Researcher: The binder covers an exposed strand of a Bacillaceae histidine phosphatase family protein, along with neighbouring loops and helices.

The target sequence is: MTQICLVRHGQTEWNLLGKLQGQTDIPLNETGKRQAEECREFLKKSEWDVLITTSLMRARKTAEIINESLKLTIVEMDHFKERHFGEGEGLSREEREKRYPDFNFPYMESYEELVGRVQEGLEEIHAQFPAKKVLLVAHGAVINAVLREFHQEKGALEHVKLFNGCLTNLHFRSERWAVHSYNEVGHLSEHFKS

The starting nanobody is: EVQLLESGGGLVQPGGSLRLSCAASGFLFRYSSMSWVRQAPGKGPEWVSGITGGIGRTYYADSVKGRFTISRDNSKNTLYLQMNSLRAEDTAVYYCARVLFLIPRGEFILVYRGQGTLVTVSS

How should I read the comparisons?

Modeller: Every structure and outcome here is computed, and none is measured. Positions are numbered sequentially along each chain, without an antibody scheme, and mutations are always in the binder.

Researcher: What does I to Y at position 55, in CDR2, do?

Modeller: It is expected to reduce affinity, so the starting design remains the current lead. I55 grazes target D78 and K81, whereas the larger tyrosine finds no stable partner.

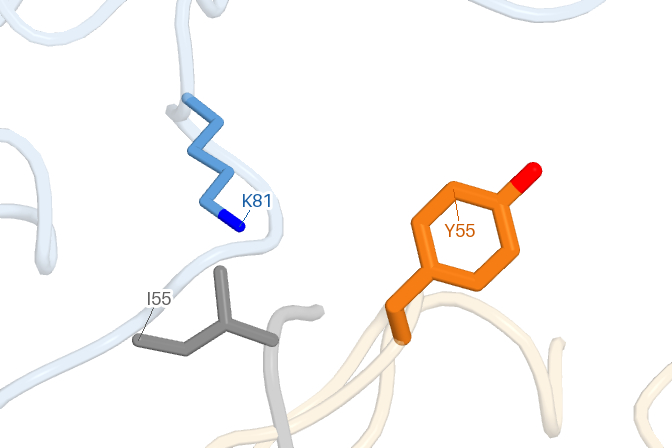
I to Y at position 55 is shown near target K81, with the old side chain gray, the new one orange and the target blue. Throughout, dashed lines are the polar contacts of just the one model drawn; the description keeps to bonds found in a majority of the models.

Researcher: And L to I at position 102, in CDR3?

Modeller: That variant ranks higher and becomes the current lead. Both residues rest against target T73, so the contacts don't explain the gain. Perhaps beta-branched isoleucine favors the extended backbone with which its neighbours pair with the target strand.

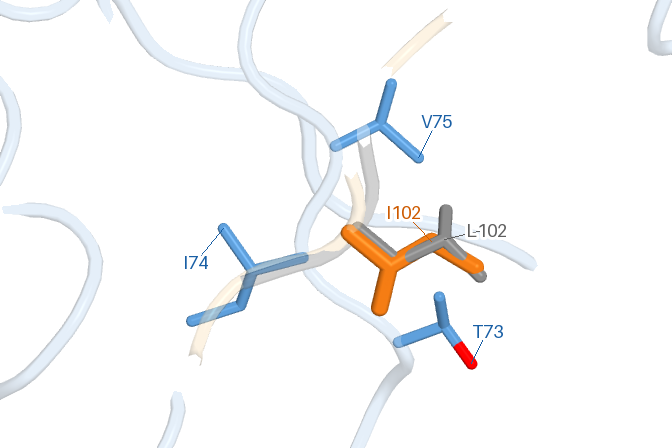
L to I at position 102 appears beside target T73, I74 and V75.

Researcher: What about I to P at position 102 with I to A at position 103?

Modeller: The pair is predicted to be very harmful, and the binder can no longer be placed reliably. In the current lead, I103 lies against target R60, I74 and E76 and hydrogen bonds with I74, backbone to backbone. Proline may distort that pairing while alanine removes packing, but their effects aren't separated.

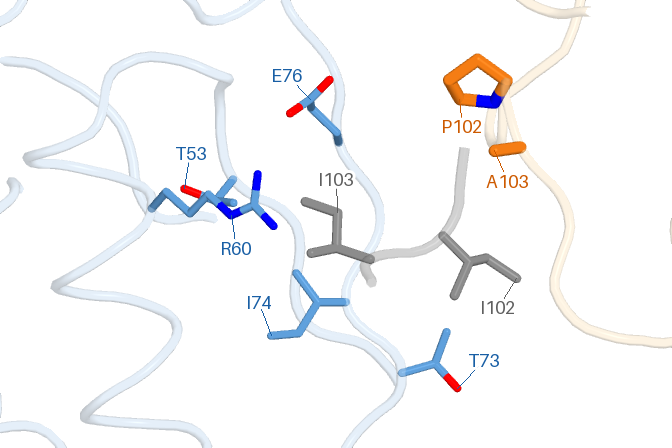
I to P at position 102 and I to A at position 103 are overlaid on the earlier pose, near target R60, T73, I74 and E76.

Researcher: And I to L at position 103 alone?

Modeller: This is expected to be a much weaker binder, with no dependable binding geometry. Leucine matches isoleucine in size and hydrophobicity, so the spot between target R60, I74 and E76 seems to select for shape.

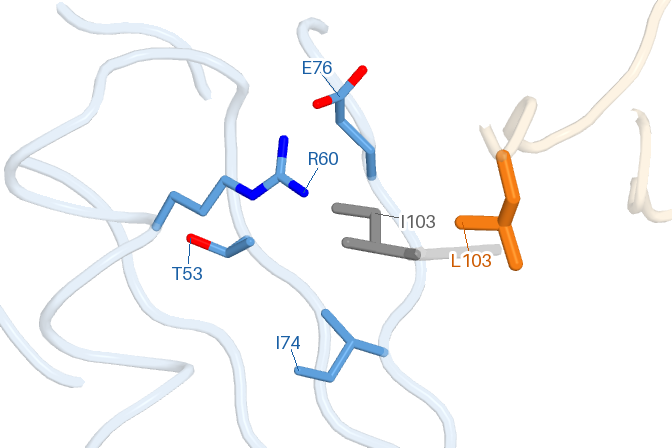
I to L at position 103 is overlaid on the earlier pose, among target T53, R60, I74 and E76.

Researcher: How does L to S at position 28, in CDR1, fare?

Modeller: It is expected to help, and is carried forward. Serine gives up leucine's packing against target R117 and E120 but keeps the backbone hydrogen bond to E120. Binder Y31 trades packing against target H79 for a hydrogen bond to target Q23, and binder R98 gains one to H79. A small polar residue may suit this charged patch better.

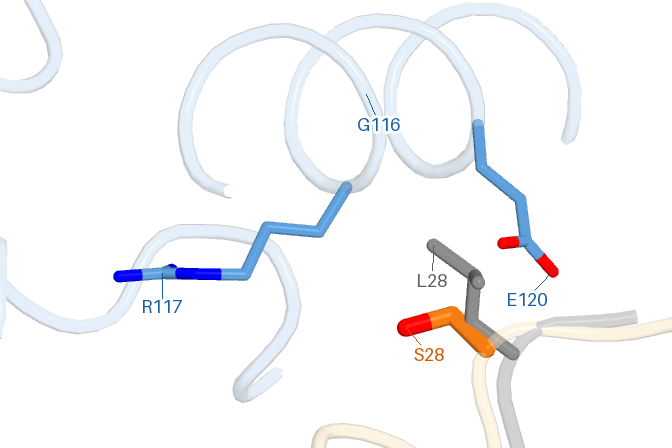
L to S at position 28 is shown with target G116, R117 and E120.

Researcher: What happens with S to R at position 32?

Modeller: It ranks far lower. Serine only brushes target H79, while arginine forms a salt bridge with target E120. However, binder S28 loses its bond to E120, binder Y31 loses target Q23 and R117, and binder R57 approaches the like-charged target K81. The new bridge apparently costs more than it brings.

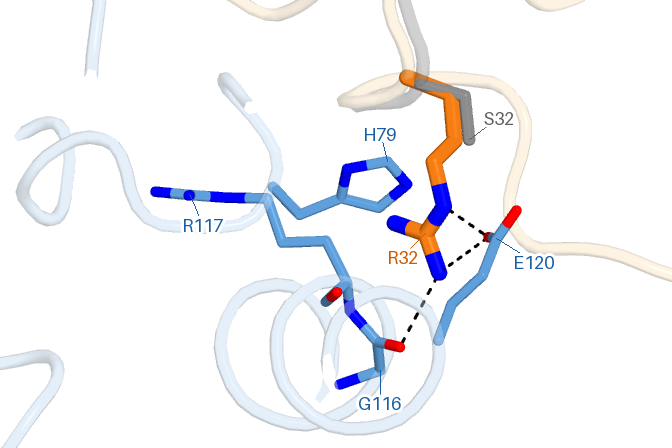
S to R at position 32 is shown near target H79, R117 and E120, with the old binder laid onto the new pose.

Researcher: What about P to N at position 104 with V to S at position 111, both in CDR3?

Modeller: Together they are expected to enhance affinity greatly, and this variant becomes the current lead. Proline has no lasting contact, whereas N104 hydrogen bonds to the backbone of target L72 and I74 and nestles against T73 and I74. S111 replaces valine's glancing contacts with a hydrogen bond to target E124. The backbone of binder L110 also bonds to target Q128, although binder R98 loses its links to target H79 and E120. Either mutation, or both, could carry the gain.

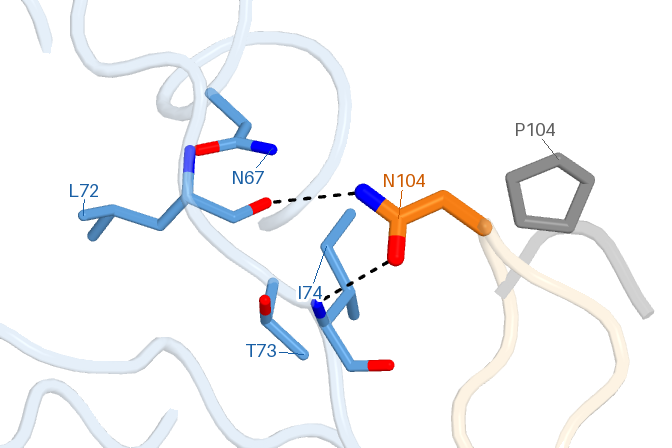
P to N at position 104 appears beside target N67, L72, T73 and I74.

Researcher: And I to L at position 109 with S to V at position 111?

Modeller: That combination is expected to hurt. Position 109 loses its light contact with target Q128 and F129, and valine leans on Q128 instead of bonding to target E124. Binder L100 also leaves target M77. The missing hydroxyl is a plausible cause, though it isn't isolated.

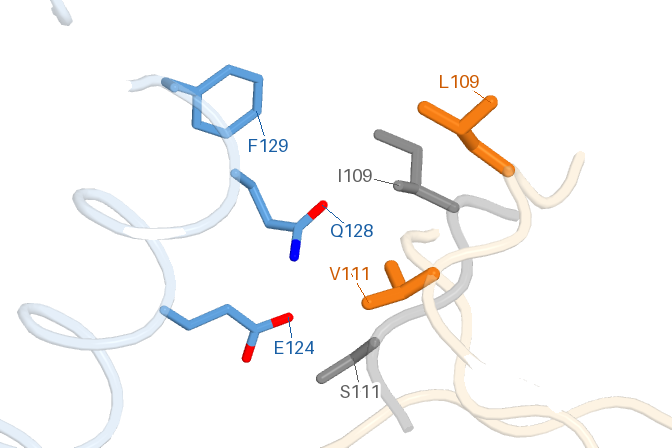
I to L at position 109 and S to V at position 111 are shown with target E124, Q128 and F129.

Researcher: What does F to H at position 27, in CDR1, do?

Modeller: It is predicted to be very harmful. Phenylalanine hardly reaches target E120, while histidine bonds to it through the backbone and sits against target G116 and R117. Binder L110 loses its bond to target Q128, but other packing is gained, so the contacts don't readily explain the drop.

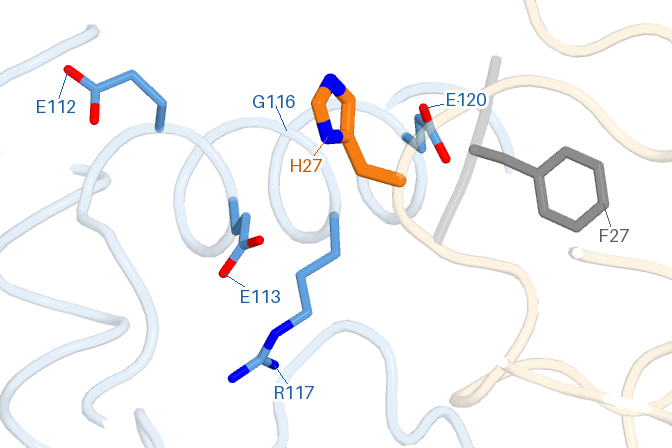
F to H at position 27 is shown near target G116, R117 and E120, with the old binder laid onto the new pose.

Researcher: How about I to V at position 103 with R to Y at position 105?

Modeller: A much weaker binder is expected, and its placement is uncertain. Valine shortens the side chain that meets target R60, I74 and E76, and tyrosine replaces an arginine that hydrogen bonds to target T73. Either could be responsible.

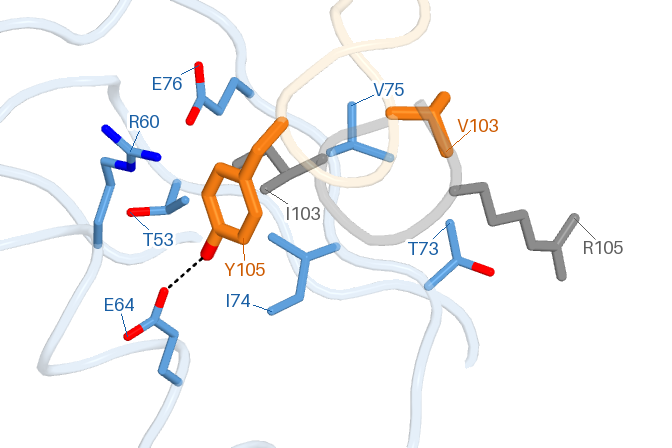
I to V at position 103 and R to Y at position 105 appear with target R60, T73, I74 and E76.

Researcher: And S to N at position 111?

Modeller: The variant ranks far lower. Asparagine only skims target E124 and Q128, losing serine's hydrogen bond. Binder Y31 also loses target Q23 and K81, and binder L100 loses target M77. Polarity alone seems insufficient, and serine's short reach may be what fits.

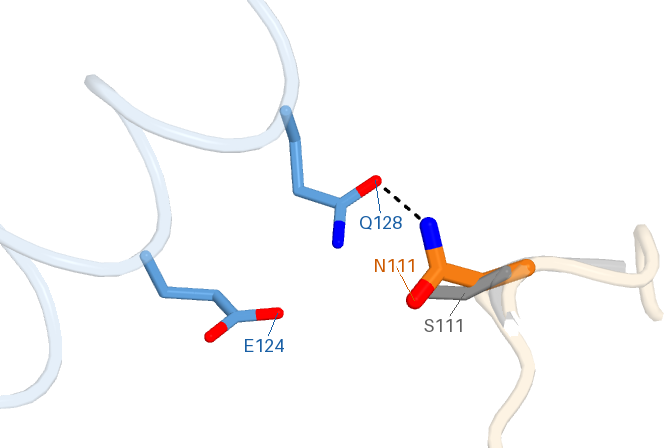
S to N at position 111 is shown near target E124 and Q128, with the old binder laid onto the new pose.

Researcher: What about S to Y at position 28 with N to T at position 104?

Modeller: They are expected to reduce affinity sharply, and no trustworthy pose emerges. Tyrosine puts bulk where serine bonds to target E120, and threonine lacks the amide that probably anchors N104 to the target backbone. The blame can't be divided.

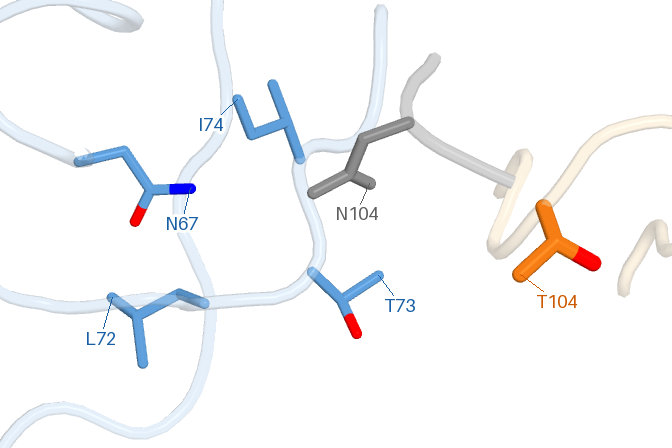
N to T at position 104 is overlaid on the earlier pose, beside target L72, T73 and I74.

Researcher: And S to V at position 32 with N to R at position 104?

Modeller: This pair is expected to hurt badly, leaving the binding mode unresolved. S32 has little contact to lose, though valine might crowd its surroundings. Arginine may be too long to reproduce asparagine's bonds to target L72 and I74.

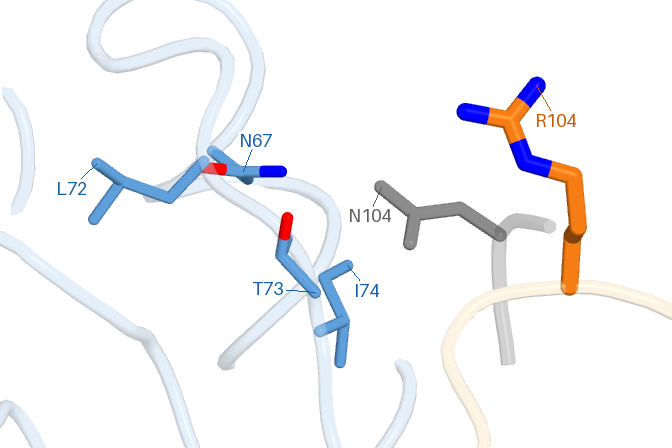
N to R at position 104 is overlaid on the earlier pose, near target L72, T73 and I74.

Researcher: What does N to V at position 104 do alone?

Modeller: It ranks far lower, with no reliable placement. Valine's side chain cannot hydrogen bond to the backbone of target L72 and I74. As a single mutation, it suggests that the asparagine matters in its own right.

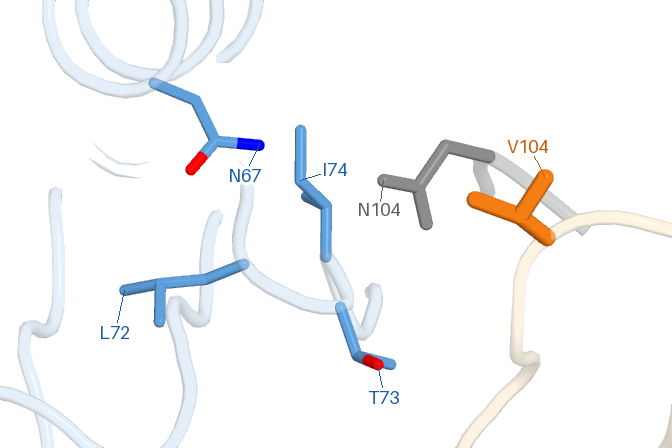
N to V at position 104 is overlaid on the earlier pose, alongside target L72, T73 and I74.

Researcher: How about F to Y at position 27 with R to Y at position 105?

Modeller: The prediction is that they are very harmful, and the complex is poorly defined. F27 has only marginal contact with target E120, while R105 bonds to target T73. Both variants carrying Y105 fare badly, but neither isolates it.

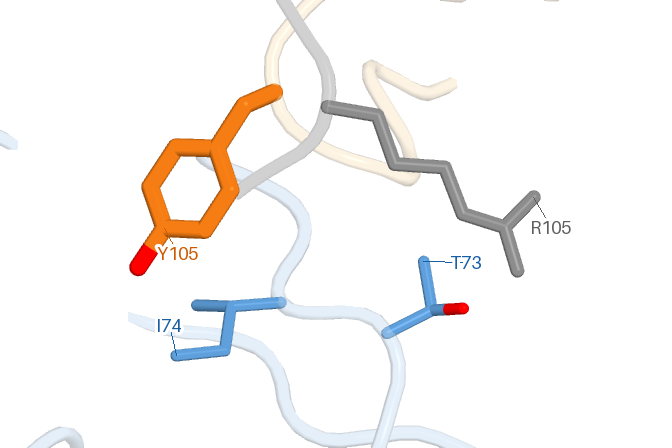
R to Y at position 105 is overlaid on the earlier pose, next to target T73 and I74.

Researcher: And T to E at position 52, in CDR2, with I to N at position 103?

Modeller: That is expected to be a far weaker binder, without a settled pose. T52 just reaches target E76, which glutamate might repel, and asparagine puts a polar group where isoleucine packs against the target strand. Both could contribute.

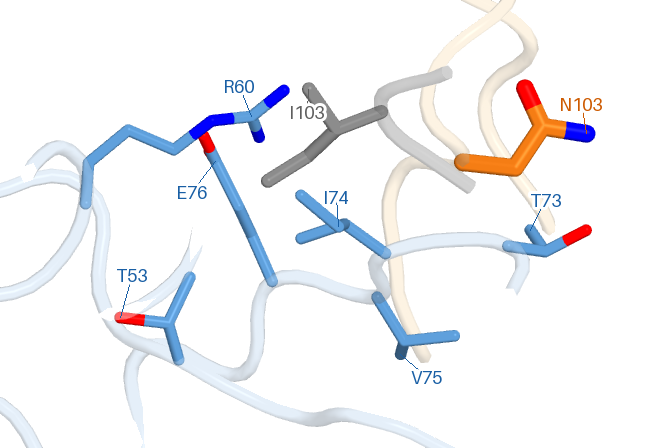
I to N at position 103 is shown among target T53, R60, I74 and E76.

Researcher: Which variant ranks highest overall?

Modeller: The current lead, which ranks far higher than the start. It carries L to S at position 28, L to I at position 102, P to N at position 104 and V to S at position 111.

Its sequence is: EVQLLESGGGLVQPGGSLRLSCAASGFSFRYSSMSWVRQAPGKGPEWVSGITGGIGRTYYADSVKGRFTISRDNSKNTLYLQMNSLRAEDTAVYYCARVLFIINRGEFILSYRGQGTLVTVSS

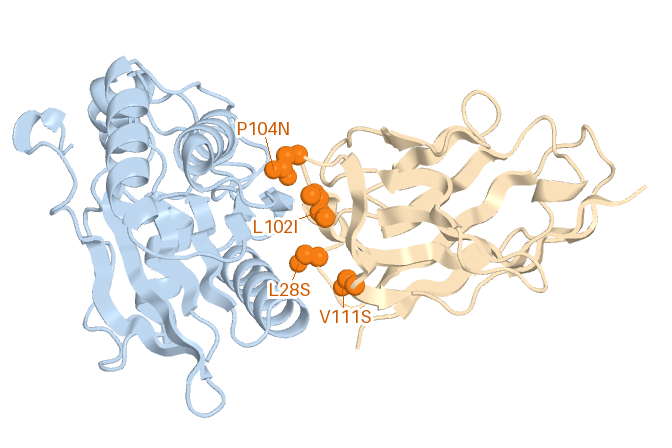
The whole final complex shows the target in pale blue and the binder in pale orange, with side chains that differ from the start as orange spheres.

Researcher: So what does this target want from a binder?

Modeller: The predictions favor a CDR3 that pairs with the target strand through the backbones of F101 and I103. They prefer isoleucine at 102 and 103, and asparagine at 104 to bond to the target backbone. Binder L100 supplies hydrophobic packing, R105 bonds to target T73, and Y31 reaches target Q23, while binder R57 and R98 form salt bridges with target E76 and E124 respectively. Facing the acidic target residues E120 and E124, small polar serines are favored at 28 and 111.

The predictions argue against replacing I103, N104 or S111, even with similar residues, and against histidine at 27, arginine at 32 or tyrosine at 55. They favor preserving the existing hydrogen bonds over adding a contact that displaces them.